# Antibody Fv Variants Against a NETI Motif-Containing Protein

The target was a NETI motif-containing protein from Bacillaceae.

Target sequence: MKPKKQTFEVGANETISDCLARMEREGYRPVRRIEKPVFAQKNSKAEPKYVRQRIVFEGIRTDGNDFA

Starting Fv, numbered sequentially along each chain: VH: QVQLVQSGAEVKKPGASVKVSCKASGYTSTKGNVNWMRQAPGQGLEWMGWISLKSGKTTYADKFQGRVTFTLDTSISTAYMELSRLRSDDTAVYYCARPDPGGFGWLISKWGQGTLVTVSS VL: DVVMTQSPLSLPVTLGQPASISCRSSQSDLDSNVLGELHWYLQKPGQSPQLLIYLIDVRAWGVPDRFSGSGSGTDFTLKISRVEAEDVGVYYCMQEGIKTLTFGQGTKLEIK

Predicted starting complex, target first:
Amino acid sequence: MKPKKQTFEVGANETISDCLARMEREGYRPVRRIEKPVFAQKNSKAEPKYVRQRIVFEGIRTDGNDFA
Amino acid sequence: QVQLVQSGAEVKKPGASVKVSCKASGYTSTKGNVNWMRQAPGQGLEWMGWISLKSGKTTYADKFQGRVTFTLDTSISTAYMELSRLRSDDTAVYYCARPDPGGFGWLISKWGQGTLVTVSS
Amino acid sequence: DVVMTQSPLSLPVTLGQPASISCRSSQSDLDSNVLGELHWYLQKPGQSPQLLIYLIDVRAWGVPDRFSGSGSGTDFTLKISRVEAEDVGVYYCMQEGIKTLTFGQGTKLEIK
């Protein structure tokens, strides 16, 4: 049985629209968008630099008729 | 692509009921809900509730609970909204709206043309 | 229950100039981190509303790229980089929750 709530991260090789389509195929609709910054360092002494936003959707299971 | 055509304008007296139809034409699906909104003259949009295209399950906004009923007739691809015990402040344009069959089931992207209901004594 | 507050309610703009519309959700805790459930609609004079932007910043099909959305938490913004005559109308934000929908009061954009 699939969990009632599940997170879906937008992958490096997919668009937001692709992730949303995957969520719908798995029976989930988006209810929350979470953006987390990703940082990288050139070396252990360098200040971390912002690279990108990591986008995660929280989905709720639709039970086949929760679009209703 | 889907088109939504609503029934014509209505004039009602206080205490009466009105039933507005919303017919889908073109390609359709059972994905998502038909939502009903209204807009009083010069005012903003107000959500009234929805009916599931797949199951017929309804949710009504608290303000309308007990006065509004949504139904479907899937044989003619038509949704209905009936509002009872009408008052003068129910005068508004009533809209149906739903997902495009080619889009996401949670995304309201297609709207009917609106139905003016006037309630006057 | 959620209240969506738009600002300004009336927005006169000179043709070709930028415009900005704010929308604020009354939800304020962890359950209100609903970035992906905010949408924008435009109602042109005499017309039904039309979807403009969904999930904060994704333009609907056919919407010009001079429209953009942004925001996080409870604060959201719609921007028009250069206002054109066809942009006249009332703009609504709408928050989609699990079982309910809530519209803002609308922002009437006019050419001055």
């Amino acid at each position: 049985m699939k969990p009632k709530k599940q997170t879906f991260e937008v992958g490096a090789n997919e668009t937001i629209s692709d992730c949303l389509a995957r969520m719908e195929r798995e029976g989930y609709r988006p209810v929350r968008r979470i953006e987390k910054p990703v940082f990288a360092q050139k070396n252990s002494k360098a200040e971390p630099k912002y690279v990108r936003q990591r986008i995660v959707f929280e989905g709720i299971r639709t039970d086949g008729n929760d679009f209703a | 692509q889907v088109q939504l055509v609503q029934s014509g304008a209505e004039v009602k007296k206080p205490g009466a009921s009105v039933k507005v139809s919303c017919k889908a034409s073109g390609y359709t699906s059972t994905k998502g809900n038909v939502n009903w909104m209204r807009q009083a003259p010069g005012q903003g949009l107000e959500w009234m509730g929805w009916i599931s295209l797949k199951s017929g399950k309804t949710t009504y906004a608290d303000k309308f609970q007990g006065r509004v009923t949504f139904t479907l007739d899937t044989s003619i691809s038509t949704a209905y909204m009936e509002l009872s015990r009408l008052r003068s402040d129910d005068t508004a344009v009533y809209y149906c709206a739903r997902p495009d069959p080619g889009g996401f089931g949670w995304l309201i992207s297609k709207w009917g043309q609106g139905t003016l209901v006037t309630v006057s004594s | 229950d959620v209240v969506m507050t738009q600002s300004p309610l009336s927005l006169p703009v000179t043709l070709g100039q930028p415009a900005s519309i704010s929308c604020r959700s009354s939800q304020s805790d962890l359950d209100s981190n609903v970035l992906g459930e905010l949408h924008w609609y435009l109602q042109k004079p005499g017309q039904s509303p039309q979807l403009l932007i969904y999930l904060i910043d994704v333009r609907a099909w056919g919407v010009p790229d001079r429209f953009s959305g942004s925001g996080s938490g409870t604060d959201f913004t719609l921007k028009i980089s250069r206002v054109e005559a066809e942009d006249v109308g009332v703009y609504y934000c709408m928050q989609e929750g699990i079982k309910t929908l809530t519209f803002g009061q609308g922002t009437k954009l006019e050419i001055k």

All structures and outcomes below were computed, and none was measured in a laboratory.

## Round 1: Heavy W106M

Heavy W106M, in CDR-H3, was predicted to impair binding. The tryptophan had rested against target Leu20, Arg29, Pro30 and Phe67, whereas the methionine variant could not be placed reliably. A slender, flexible chain probably could not replace the broad indole surface. The starting Fv remained the working design.

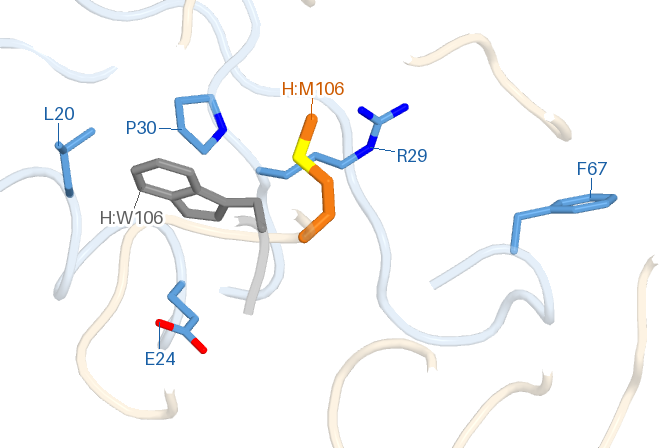
Heavy W106M near target Leu20, Arg29, Pro30 and Phe67, with the old side chain gray, the new one orange and target residues blue. The close-ups each come from a single predicted structure, whose polar contacts are dashed; the text follows the consensus of the predictions, so the two can differ.

## Round 2: Heavy S52M and K57W, light N33Q

Together, heavy S52M, heavy K57W and light N33Q underperformed in silico. The original residues had only grazed the target, at Asn65, Asp66 and the Arg33–Ile34 pair respectively. No dependable binding geometry emerged, and such faint contacts did not explain the loss.

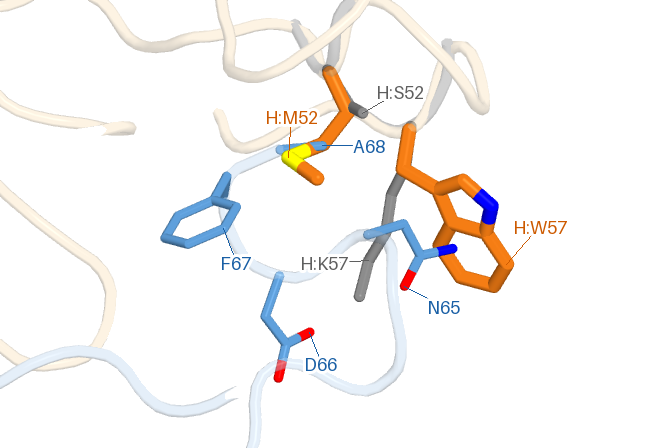
Heavy K57W and S52M, overlaid on the earlier pose beside target Asn65 through Ala68.

## Round 3: Light L30F and L55N

Predicted affinity was lower with light L30F and L55N. Light Leu30 had merely brushed target Arg32, but light Leu55 had lain against target Leu20 while its backbone hydrogen-bonded to target Arg33. The variant's placement was uncertain. Putting a polar amide at a hydrophobic contact was a plausible cause, although the substitutions were not separated.

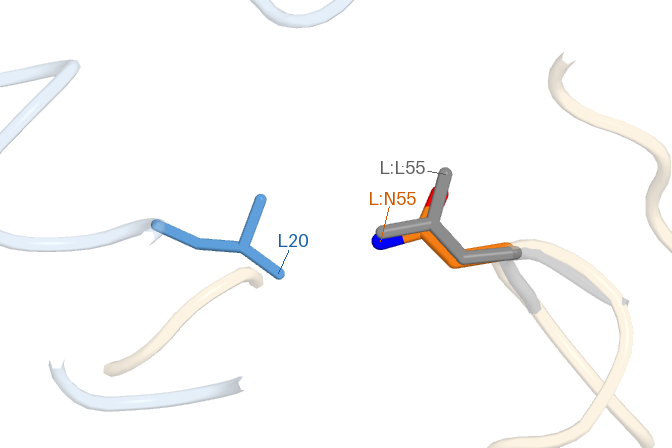
Light L55N, superimposed on the earlier pose next to target Leu20.

## Round 4: Light V34D

Light V34D, in CDR-L1, was expected to hurt. The valine had made marginal contact with target Val31 and Arg32. Despite that nearby positive charge, aspartate yielded no convincing complex, perhaps because a carboxylate is costly to strip of water.

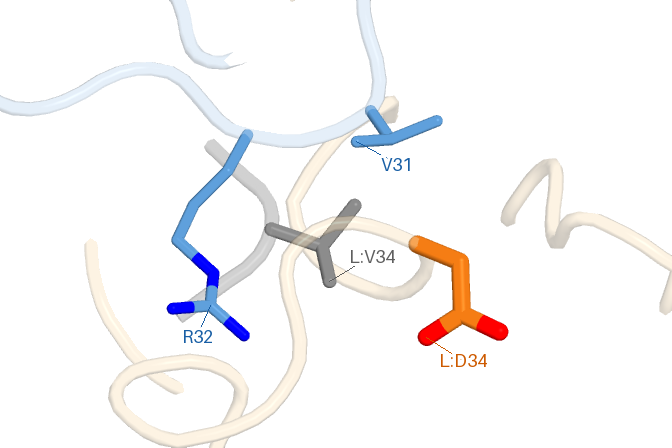
Light V34D, overlaid on the earlier pose near target Val31 and Arg32.

## Round 5: Heavy F104Y, light V34A and I98L

The variant with heavy F104Y, light V34A and light I98L was predicted to bind worse. Heavy Phe104 had covered Leu20 and Ala21 on the target helix, while the two light-chain residues had been peripheral. An added hydroxyl may have suited that nonpolar patch poorly, but the modelled complex was too uncertain to single out a cause.

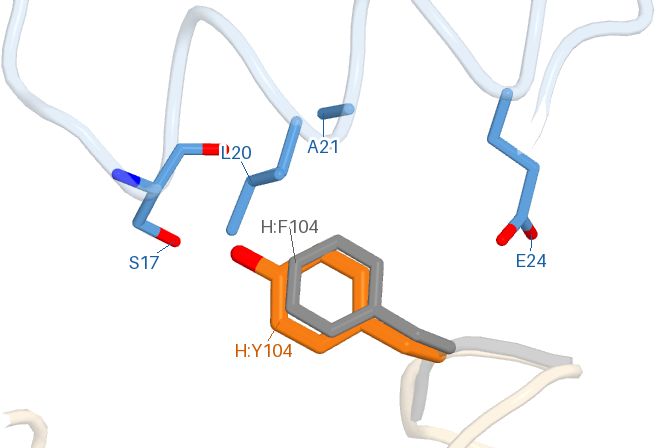
Heavy F104Y, superimposed on the earlier pose beside target Ser17, Leu20, Ala21 and Glu24.

## Round 6: Heavy S55N, light V34Q

Heavy S55N with light V34Q lowered predicted affinity. The serine had sat against target Asn65, and the valine had skimmed target Val31 and Arg32. The new amides could not be located with confidence, leaving the reason unclear. The working design was still the starting Fv.

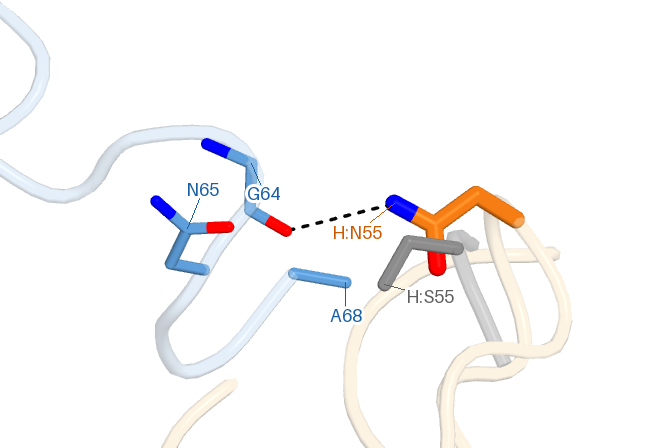
Heavy S55N with target Gly64, Asn65 and Ala68.

## Round 7: Light E37L

Light E37L, in CDR-L1, was predicted to bind far better. Glutamate had touched target Val31 and hydrogen-bonded to its backbone, whereas leucine lay along Pro30, Val31 and Arg32 of the same strand. Elsewhere, heavy Ser52 gained a hydrogen bond to target Asp66, light Asn33 gained one to the backbone of target Glu35, and light Leu55 reached target Phe57.

Replacing a partly buried charge with hydrocarbon probably let the surrounding loops settle more closely. This variant became the working design.

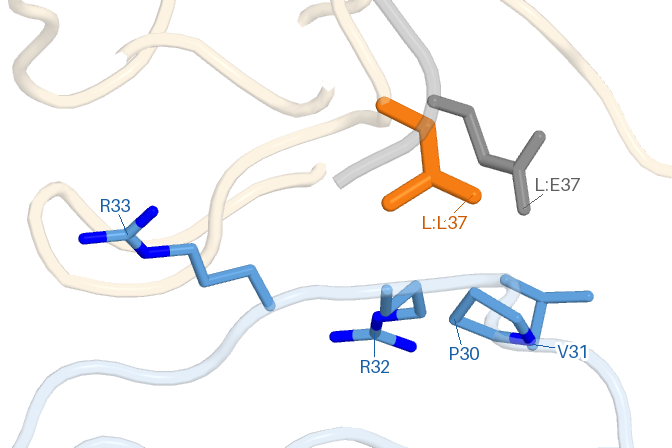
Light E37L alongside target Pro30, Val31, Arg32 and Arg33.

## Round 8: Heavy K31R, light V34P and L35D

Heavy K31R combined with light V34P and L35D underperformed in silico and was set aside. The arginine preserved a salt bridge to target Glu24, and the proline met target Val31 instead of Arg32 and Ile34. Light Leu35 had paired its backbone with target Arg33 and leaned on that residue and Glu35; aspartate kept only glancing contacts.

Light Asn33 also lost its hydrogen bonds to target Glu35, and light Leu37 left target Arg32. The pattern suggested that CDR-L1 had loosened from the strand.

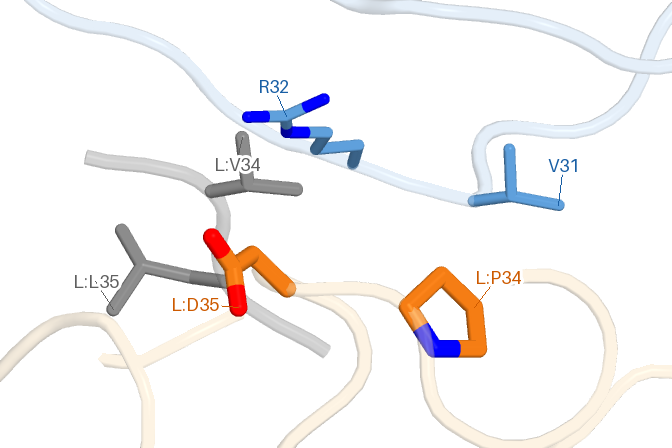
Light L35D and V34P near target Val31 and Arg32, with the previous binder overlaid on the new pose.

## Round 9: Heavy G105S, light I98L

Heavy G105S and light I98L were expected to help, and both entered the working design. Serine retained glycine's backbone hydrogen bond to target Glu24 and added one through its hydroxyl. Leucine kept a backbone hydrogen bond to target Arg29 and gained contact with target Val31, while light Leu55 reached target Pro30. Each substitution extended an existing interaction, so either could have contributed.

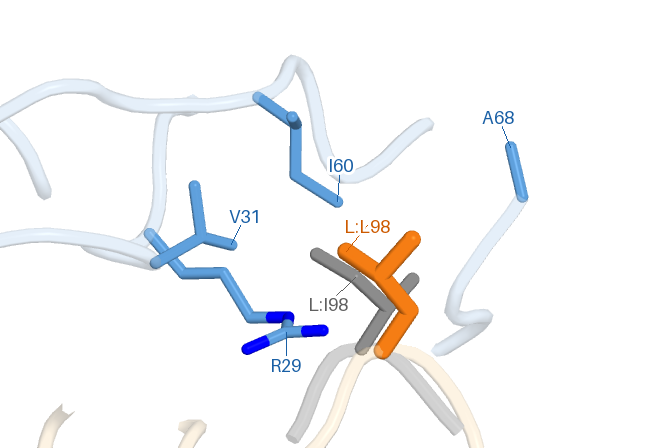
Light I98L among target Arg29, Val31, Ile60 and Ala68.

## Round 10: Heavy N33H, light D57Y and E96Y

Predicted affinity was far lower with heavy N33H, light D57Y and light E96Y, and none was kept. The histidine gained a hydrogen bond to the backbone of target Asn65 and contact with target Phe67. However, light Tyr57 traded a salt bridge to target Arg33 for simple contact and a hydrogen bond to target Glu35, while light Tyr96 gave up the bridge to target Arg29.

Heavy Trp106 also withdrew from target Leu20, and light Leu55 from target Pro30 and Arg33. Lost charge pairing and added bulk may both have mattered.

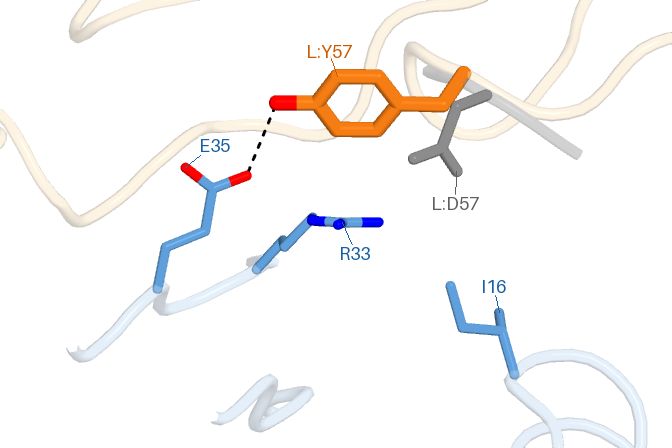
Light D57Y with target Ile16, Arg33 and Glu35.

## Round 11: Heavy S52G and K54I, light E96Q

Heavy S52G, heavy K54I and light E96Q together outperformed the working design in silico and were carried forward. The heavy-chain substitutions surrendered a hydrogen bond to target Asp66 and contact with target Asn65. Light Gln96 exchanged the salt bridge to target Arg29 for contact with target Ala68 and a hydrogen bond to its backbone.

Heavy Asn33, heavy Trp50 and light Leu98 also gained interactions with target Phe67 or Ala68, although some light-chain contacts along the strand lapsed. A closer hold on the target's C-terminal tail apparently outweighed those losses.

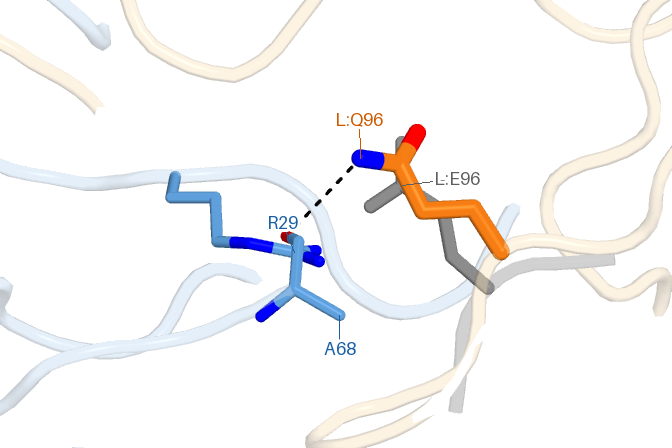
Light E96Q with target Arg29 and Ala68.

## Round 12: Heavy F104H, light L35F and L101R

Heavy F104H with light L35F and L101R was predicted to impair binding severely, so the working design stood. Histidine kept target Leu20 but lost Ala21, while light Phe35 reproduced the leucine's contacts. Light Arg101 scarcely reached target Ala68, where leucine had nestled. Light Gln96 lost that residue too, and light Ile56 left target Arg33. Polar groups at two nonpolar contacts offered a likely explanation, though no substitution was isolated.

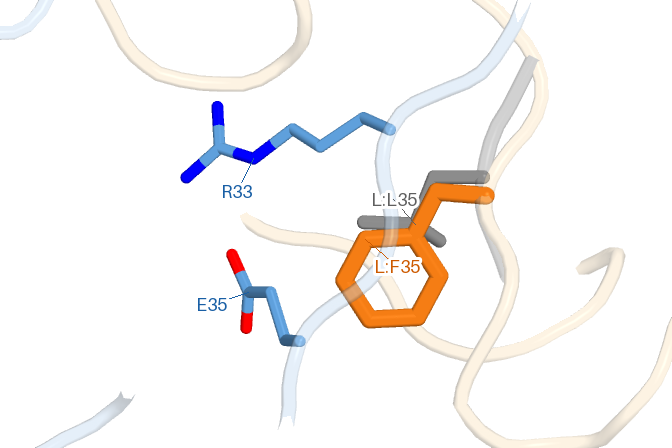
Light L35F beside target Arg33 and Glu35.

## Round 13: Heavy N33E, light L37E

With heavy N33E and light L37E, the Fv was predicted to bind far worse, and the pair was dropped. Both glutamates formed salt bridges to target Arg29, but the binder shifted. Heavy position 33 lost its hydrogen bond to the backbone of target Phe67, and light position 37 lost target Val31 and Arg32. Backbone pairing of CDR-L1 with target Arg33 and Glu35 also broke. This agreed with round 7, although the heavy-chain substitution may have shared the blame.

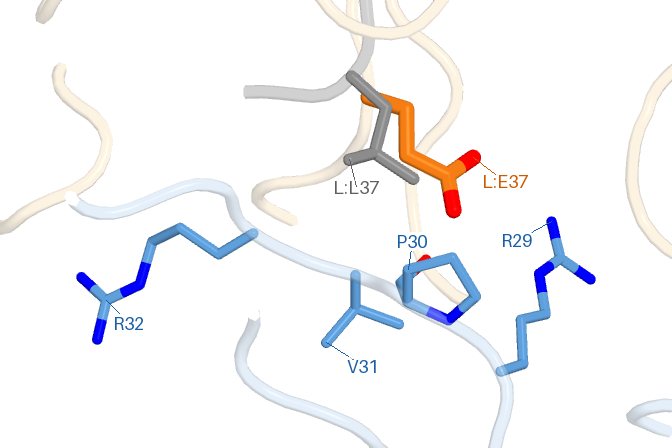
Light L37E near target Arg29, Pro30, Val31 and Arg32.

## Round 14: Heavy K57R

Heavy K57R left predicted affinity essentially unchanged. Lysine had rested on target Asp66, whereas arginine only skirted target Gly64 and Asp66, and light Leu101 lost contact with target Ala68. Either cation seemed acceptable, and lysine stayed.

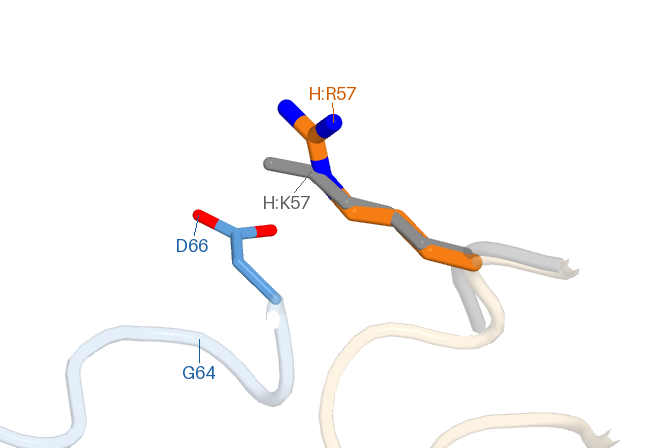
Heavy K57R with target Gly64 and Asp66.

## Round 15: Heavy G52S

The reversion heavy G52S performed about equally in silico, so glycine was retained. Serine restored the hydrogen bond to target Asp66, while light Leu101 slipped from target Ala68. The predicted gain in round 11 therefore probably came from heavy K54I, light E96Q or both.

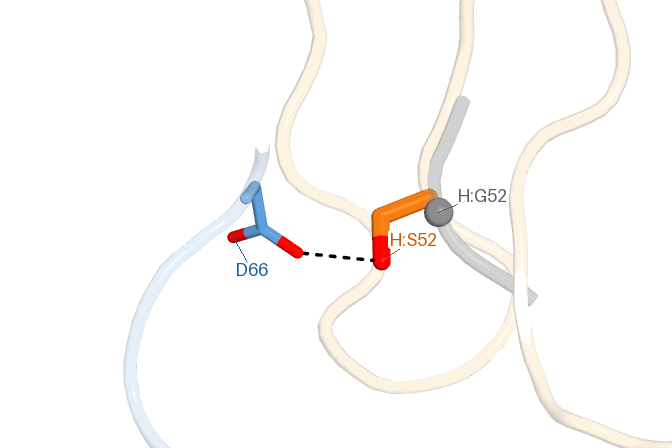
Heavy G52S next to target Asp66.

## The resulting design

The best design was that of round 11, carrying heavy S52G, K54I and G105S with light E37L, E96Q and I98L. It was predicted to bind far better than the starting Fv, and its interface was modelled with confidence.

Final sequence: VH: QVQLVQSGAEVKKPGASVKVSCKASGYTSTKGNVNWMRQAPGQGLEWMGWIGLISGKTTYADKFQGRVTFTLDTSISTAYMELSRLRSDDTAVYYCARPDPGGFSWLISKWGQGTLVTVSS VL: DVVMTQSPLSLPVTLGQPASISCRSSQSDLDSNVLGLLHWYLQKPGQSPQLLIYLIDVRAWGVPDRFSGSGSGTDFTLKISRVEAEDVGVYYCMQQGLKTLTFGQGTKLEIK

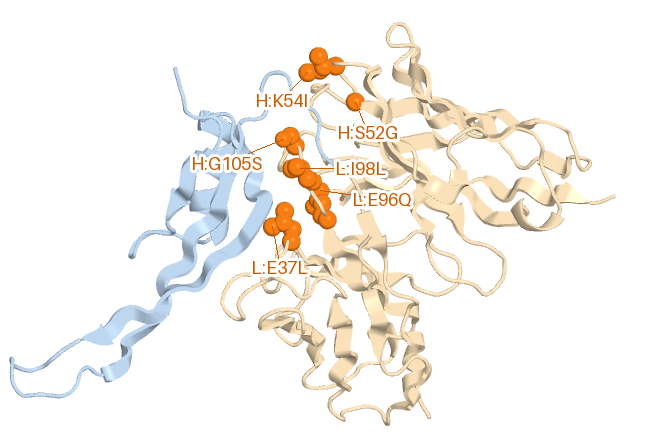
The final complex, with the target pale blue, the binder pale orange and side chains that differ from the start as orange spheres.

## What the predictions favored

Along the target strand, the predictions most clearly favored nonpolar leucine over glutamate at light 37. The preferred designs also kept backbone pairing through light Asn33 and Leu35, and a salt bridge from light Asp57 to target Arg33.

Around Leu20 on the target helix, they favored tryptophan at heavy 106 and, on less direct evidence, hydrophobic residues at heavy 104 and light 55. A small hydrogen-bond donor at heavy 105 appeared to suit target Glu24. The target's tail was held by neutral amides at heavy 33 and light 96, supported by heavy Trp50 and leucines at light 98 and 101. Heavy 52 and 57 tolerated conservative exchanges.

The predictions argued against aspartate at light 34 and against combinations that put charge on nonpolar contacts or disturbed the pairing of CDR-L1 with the strand. New salt bridges to target Arg29 did not compensate for losing that fit.